The target was an Mss4-like protein.

Target sequence: MATASPPRASPTPASTSAAPAETPVYTYHCVCTQLLFATTTPLSSLPRRGASNPDTTPLDRAYILPLPTRPPEEDDEDRHYALLLHVQPDRDRKPRIVQREDGLEKRYPQRCARCRCAVGYHLDWSHWGSEGEGKSGARGDVAYLLEGAVVGTEEMKRGEGGDTGAGR

Starting minibinder sequence: MKKEEIEKVIEEYEKELDEDEREALKSFVELLLENPGYKELIEKSFSKQSFFSKSQKRVFKFVEEIIEKFFKQ

This is the structural model for those sequences.
Amino acid sequence: MATASPPRASPTPASTSAAPAETPVYTYHCVCTQLLFATTTPLSSLPRRGASNPDTTPLDRAYILPLPTRPPEEDDEDRHYALLLHVQPDRDRKPRIVQREDGLEKRYPQRCARCRCAVGYHLDWSHWGSEGEGKSGARGDVAYLLEGAVVGTEEMKRGEGGDTGAGR
Amino acid sequence: MKKEEIEKVIEEYEKELDEDEREALKSFVELLLENPGYKELIEKSFSKQSFFSKSQKRVFKFVEEIIEKFFKQ
């Protein structure tokens, strides 16, 4: 489906169009307020690095955000979709080596397009065995988002009203 | 003027920063000058401090110093 039409399949009192609106989309921003990405899966629902094995030391507990190459079709069971909007690589595009307890990890930092703060990273294809064979460089179909580096739109809006106290 | 005082402090910080760090610092300062209410969002995000790089932590430290010195309310 190339039209990017809004999802909608509702009993609509005001409209008969096939424009669906029931699939929520969550938007996330840099702390500098630049919109970074949108996804159908809120960060709170994403898996985190190291969360599935209590015996491993968590690295950074980064959110694991799949970046599918195309939107899901209407009959797909997995409705996840995500799109990076204003995220850029390092200017030199060089990988960075991170020391882990179980070895070295090669990362490609991903930065806010406005303030250049790192907001996440891709991993090098070398971290996948046969799946990564014949491929090199950053694996771009998964982003790892740093906890604390991104803010949901609702939380950002509360920051704009800084004097109005916290939640309800 | 508060802006002129902030710019002098930034000039000292920039001596210790690379190009990306300078861009980050300037972006946060501009945000604070336009809307000081963002200081709470910035401080809340920095307090999570999960796994920021040394470079980002250095920038965040300077941003926090600017907030403390010029934007506390």

All structures and effects on binding described here were computed, and none was measured.

The first round introduced Ser45→Lys/Ser55→Asp/Gln56→Met into the binder. Ser45, in helix 3, had touched target Val31 and hydrogen-bonded to the Gly148 backbone. In the following loop, Ser55 had no stable partner and Gln56 bonded to the backbone of target Ala118. The triple mutant was a far better predicted binder and became the incumbent, the design on which further mutations were made. Lys45 lay against target Val31 and Val151 and formed a salt bridge with Glu155, Asp55 paired with target Arg111, and Met56 rested on target Arg116 and Cys117. Complementary charges and added nonpolar contact probably helped, although this round could not apportion the credit.

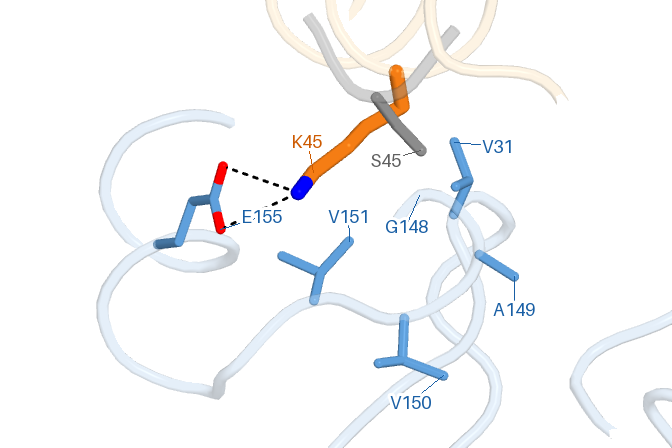
Ser45→Lys near target Val31, Val151 and Glu155, with the old side chain in gray, the new one in orange and target residues in blue. Throughout, dashed lines are the polar contacts of just the one model drawn; only those that persist from model to model count as bonds in the text.

Round two tested Ala24→Leu/Phe52→Tyr. Ala24, in binder helix 2, sat against target Cys115, while Phe52, in helix 3, touched target Ala118, Tyr121 and Leu146. The calculation strongly disfavored the pair. No reliable bound arrangement emerged, so crowding by leucine and an unwelcome tyrosine hydroxyl both remained conjectures.

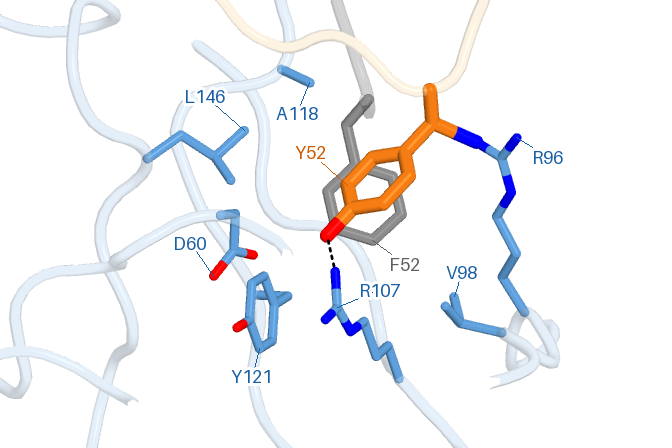
Phe52→Tyr among target residues including Ala118, Tyr121 and Leu146.

In round three, Lys45→Ala shortened the binder side chain that reached target Val31, Val151 and Glu155. This variant was predicted to bind more weakly. Alanine retained only the Val31 contact, suggesting that the lysine contributed through its reach, its charge or both.

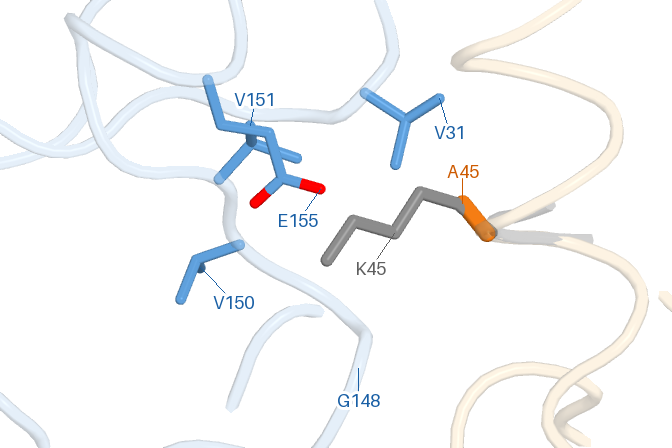
Lys45→Ala beside target Val31, Val151 and Glu155.

Round four, Ile42→Val/Lys45→Arg, altered the same lysine together with a helix 3 isoleucine that only grazed target Val31. The result was a poorer predicted binder. Val42 stayed in marginal contact, and Arg45 touched target Val31 and Ala149 but made no salt bridge with Glu155. Positive charge alone may therefore have been insufficient at position 45, though the smaller residue at 42 could also have mattered.

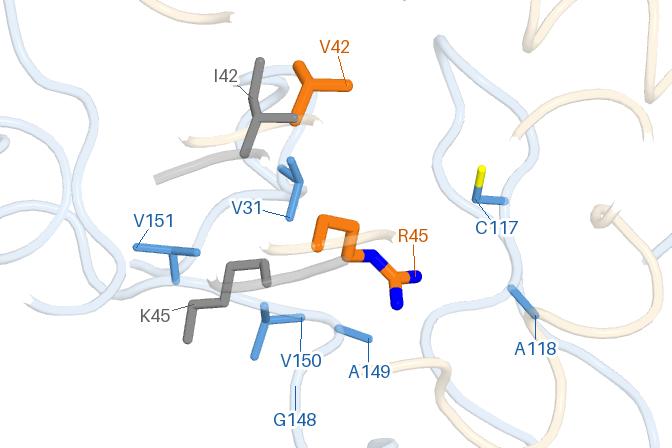
Ile42→Val/Lys45→Arg with target Val31, Ala149 and Val151.

Tyr38→Phe, in round five, removed a hydroxyl from binder helix 3. The tyrosine had hydrogen-bonded to the backbone of target Val31 and nestled against Thr33, Met156, Gly159 and Glu160. The mutant was predicted to bind far worse, and it could not be placed on the target with confidence. Because phenylalanine preserves the ring, the hydroxyl and its hydrogen bond were the likely anchor.

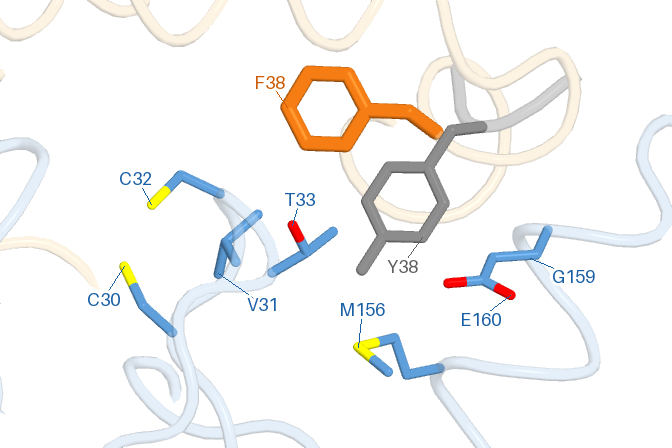
Tyr38→Phe, superimposed on the earlier design's pose, near target Val31, Thr33, Met156 and Glu160.

Round six made the single mutation Ala24→His, where the binder met target Cys115. It was heavily disfavored by the calculation. There was no dependable model of the complex to inspect, but a plausible reading was that helix 2 approached the target too closely here to accept a ring in place of a methyl group without cost.

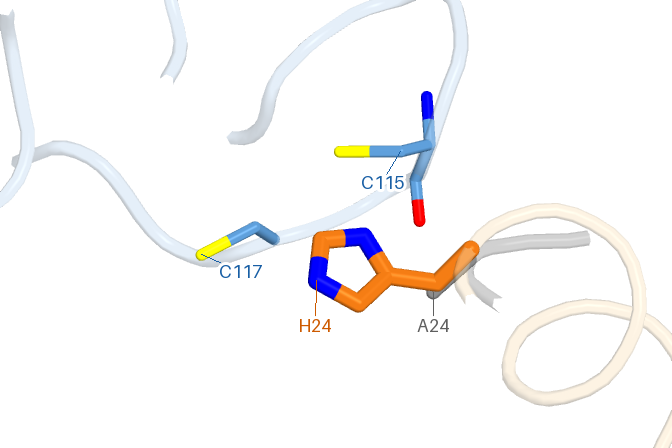
Ala24→His with target Cys115 and Cys117.

In round seven, Ile42→Thr placed a polar group where the binder lightly brushed target Val31. This gave a much poorer predicted binder. Thr42 had no persistent target contact, and binder Tyr38 lost touch with target Gly159. Such small changes did not explain so large an effect; the isoleucine may have supported the binder's own hydrophobic packing.

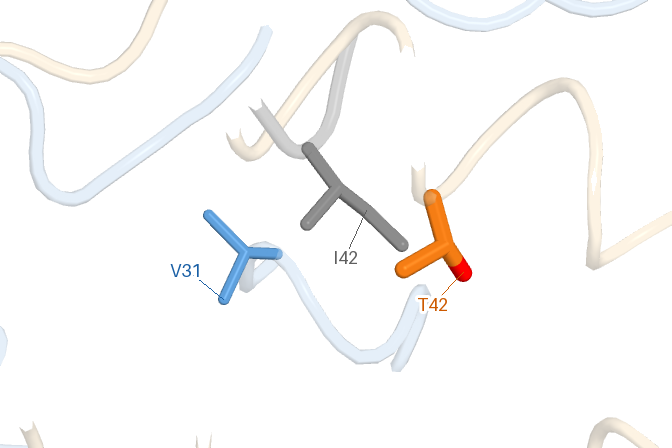
Ile42→Thr opposite target Val31.

Round eight introduced Gln49→Met at a helix 3 position that had no regular partner on the target. The variant was predicted to bind more tightly and became the incumbent. Met49 reached target Val31, Cys117 and Ala149, a largely nonpolar patch that presumably suited a flexible thioether better than an amide. Nearby contacts also shifted: binder Ser53 gained a hydrogen bond to the backbone of target Ala118, while binder Phe52 left that residue.

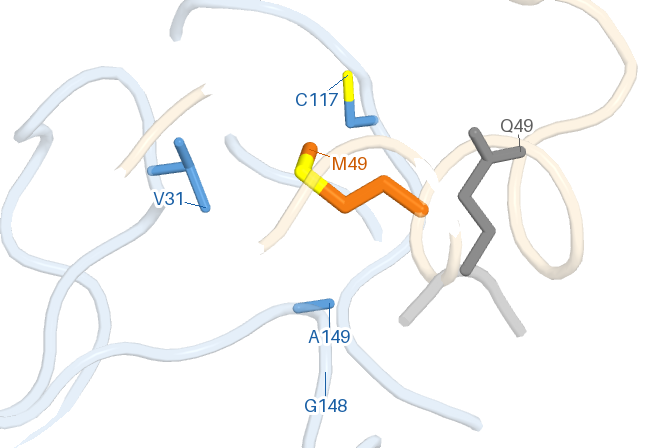
Gln49→Met with target Val31, Cys117, Gly148 and Ala149.

Ser53→Asp followed in round nine, replacing the binder loop serine that touched target Cys117 and bonded to the Ala118 backbone. The calculation disfavored it by a wide margin. Asp53 kept the hydrogen bond but lost Cys117 and found no salt bridge. Binder Phe52 picked up new neighbors, while Tyr38 lost its bond to target Val31 and Lys44 its pairing with target Glu155. In this background, an unpaired charge may have shifted the binder away from useful contacts.

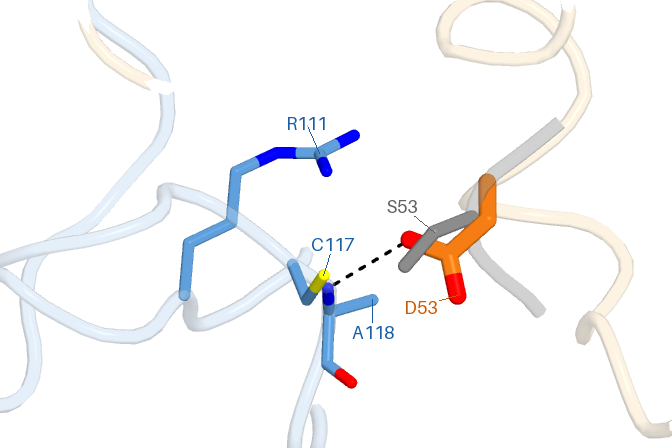
Ser53→Asp near target Arg111, Cys117 and Ala118.

Round ten examined Asp55→Tyr, at the binder loop position that paired with target Arg111. The mutant was predicted to bind much more weakly. Tyr55 scarcely reached the arginine and, despite some new contacts elsewhere, binder Tyr38 again lost its backbone hydrogen bond. A neutral ring was apparently no substitute for a carboxylate beside this basic residue.

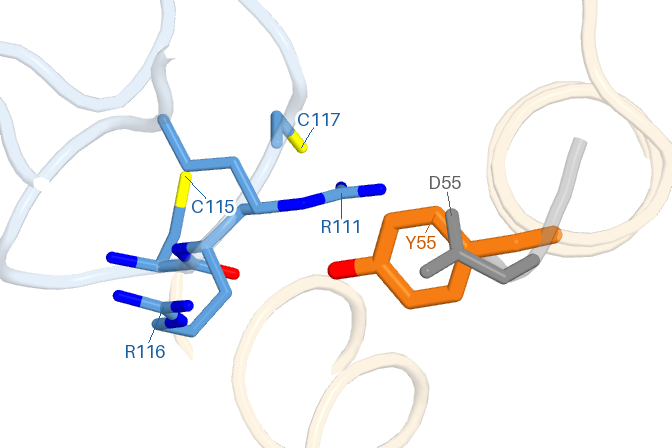
Asp55→Tyr with target Arg111, Arg116 and Cys117.

Round eleven changed binder helix 2 with Glu23→Ile/Leu31→Val. Glu23 had only skimmed target Arg114, and Leu31 lay on target Cys32 and Thr33. Favored by the calculation, this pair was carried forward. Ile23 settled on target Cys115, as did binder Ser27, and the binder's new Val31 kept both of the leucine's partners. Binder Asp20 also gained a salt bridge with target Arg116. The helix may have seated more snugly against the cysteine-bearing loops, but neither mutation was tested alone.

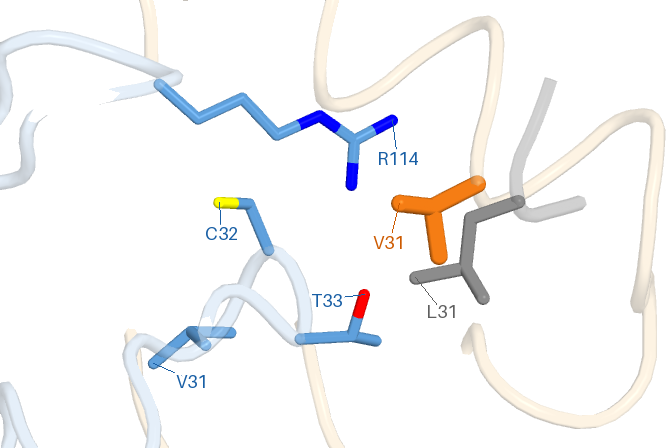
Binder Leu31→Val beside the target's Val31, Cys32, Thr33 and Arg114.

In round twelve, Leu41→Asn replaced a binder helix 3 residue resting on target Val151 and Glu155. The variant was predicted to bind worse. Asn41 made only glancing contact with target Met156 and Gly159, and the binder lost both the Tyr38 hydrogen bond and the Lys44 salt bridge. This surface seemed to call for a substantial nonpolar side chain.

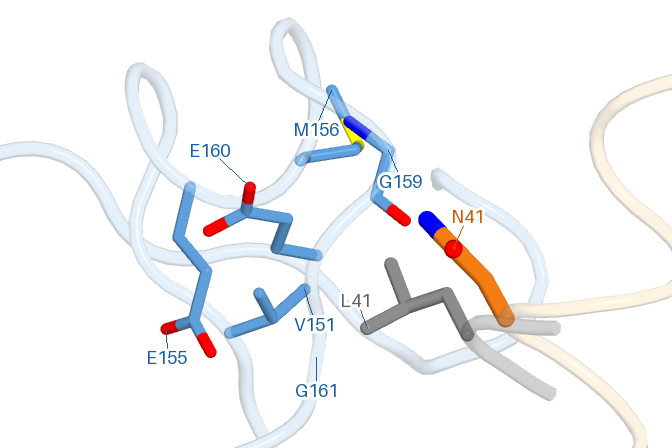
Leu41→Asn near target Val151, Glu155, Met156 and Gly159.

Round thirteen combined Ala24→Phe/Ser27→Tyr/Asp55→Glu. The binder's Ala24 and Ser27 both touched target Cys115, and Asp55 paired with target Arg111. The combination was a far poorer predicted binder. Both rings found the target, Phe24 at Val31, Cys115 and Cys117 and Tyr27 at Arg114 and Cys115, but binder Phe28 lost its contacts with target Cys32, Cys115 and Cys117. Glu55 switched to target Arg96. The added bulk probably displaced Phe28, consistent with the other enlargements at position 24, although the altered salt bridge could have contributed.

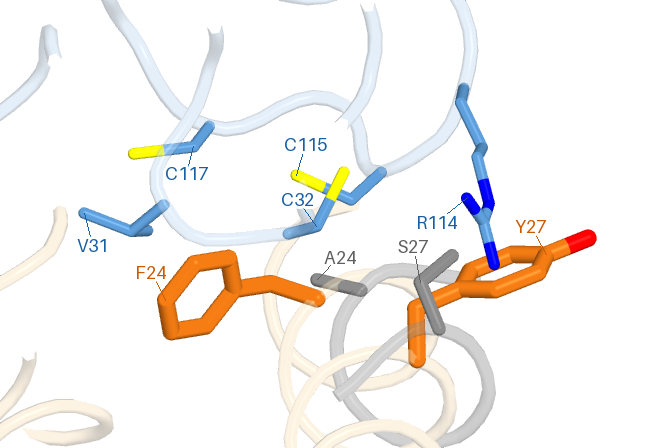
Ala24→Phe/Ser27→Tyr with target Val31, Arg114, Cys115 and Cys117.

Asn35→Tyr/Met49→Ser came in round fourteen. Asn35, in a binder loop, hydrogen-bonded to the backbone of target Glu160, and Met49 by then lay against target Gly148 and Ala149. The variant was predicted to bind about as well as the incumbent, which was retained. Tyr35 touched Glu160 without the hydrogen bond, and Ser49 made no lasting contact. The contacts did not readily explain the tie, though new packing by binder Tyr38 and Lys48 may have offset the losses.

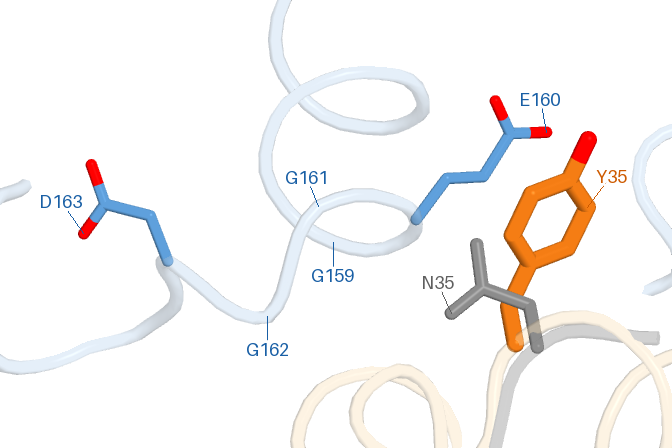
Asn35→Tyr alongside the target segment from Gly159 to Asp163.

Round fifteen tested Leu41→Phe/Ser53→Asp. Binder Leu41 touched target Val151 and Glu155, whereas Ser53 had no stable target contact in this incumbent. The double mutant was a better predicted binder and took the incumbent's place. Phe41 kept the leucine's partners and added target Gly159. Asp53 bonded to the backbone of target Ala118 and, unlike in round nine, formed a salt bridge with Arg111. Binder Lys48 also paired with target Glu147. The aspartate's effect may thus have depended on reaching a positive partner, helped by Phe41 or the intervening helix 2 mutations, but its share of the gain was not isolated.

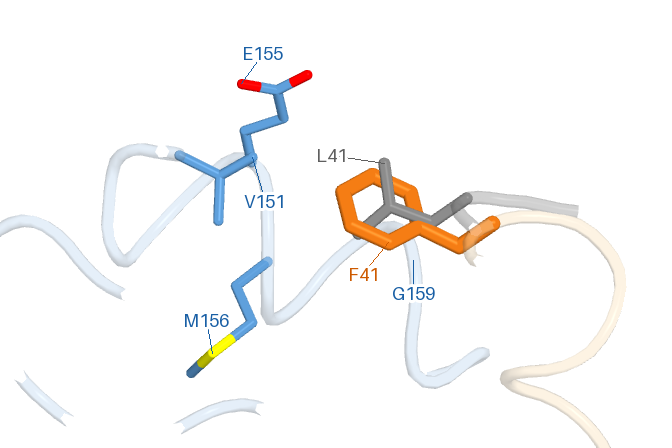
Leu41→Phe with target Val151, Glu155, Met156 and Gly159.

Round sixteen introduced Tyr38→Lys/Ile42→Trp. Binder Tyr38 still bonded to the backbone of target Val31 amid Thr33, Met156, Gly159 and Glu160, and Ile42 just reached that same valine. The calculation disfavored this pair. Lys38 bonded instead to the backbone of target Lys157 and touched Gly159, while Trp42 covered target Val31, Thr33 and Met156. Farther away, binder Glu19 and Asp20 lost salt bridges with target Arg91 and Arg116, respectively. The tryptophan appeared to fill part of the tyrosine's site, perhaps at the cost of shifting helix 2.

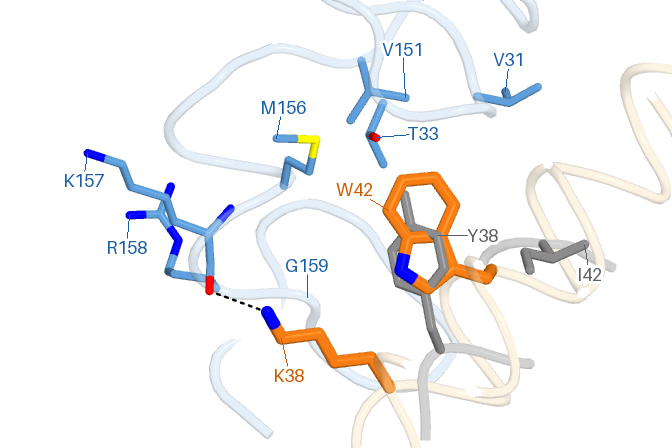
Tyr38→Lys/Ile42→Trp, with the old binder superimposed on the new pose, near target Val31, Thr33, Met156 and Lys157.

The best design overall came from round fifteen and was predicted to bind far better than the starting minibinder. It carried Glu23→Ile/Leu31→Val/Leu41→Phe/Ser45→Lys/Gln49→Met/Ser53→Asp/Ser55→Asp/Gln56→Met, and its interface was modelled with confidence.

Final sequence: MKKEEIEKVIEEYEKELDEDERIALKSFVEVLLENPGYKEFIEKKFSKMSFFDKDMKRVFKFVEEIIEKFFKQ

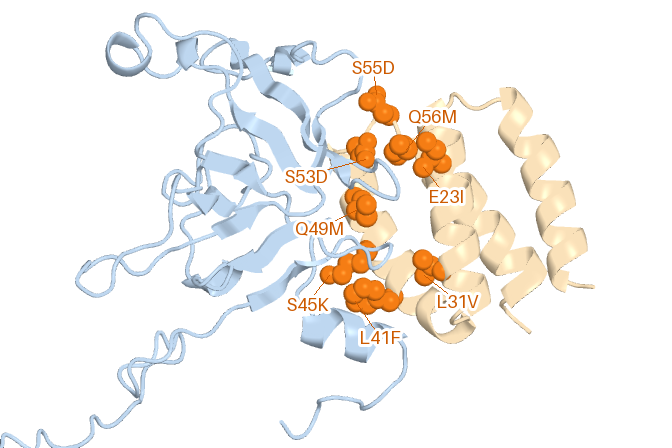
The final complex, with the target in pale blue, the binder in pale orange and side chains that differ from the start as orange spheres.

Taken together, the predictions favored a binder that covered the target's Val31, Cys32, Cys115 and Cys117 with nonpolar side chains, supplied here by Ile23, Phe28, Val31, Met49, Met56 and Phe60, while keeping position 24 small. Of these, Met49 improved on glutamine but was dispensable when Tyr35 accompanied its replacement. Along helix 3, the predictions favored tyrosine at 38 for its ring and hydrogen bond, a large hydrophobic residue at 41 against target Val151, isoleucine at 42, and lysine at 45 within reach of target Glu155. Acidic binder residues matched the surrounding target arginines: Glu19 and Asp20 faced Arg91 and Arg116, and Asp55 faced Arg111, joined by Asp53 in a background where it too formed a salt bridge. The changes to avoid were added bulk at binder position 24, loss of the Tyr38 hydroxyl, small polar residues at 41 or 42, and replacements that gave up the charge pairs of Lys45 or Asp55.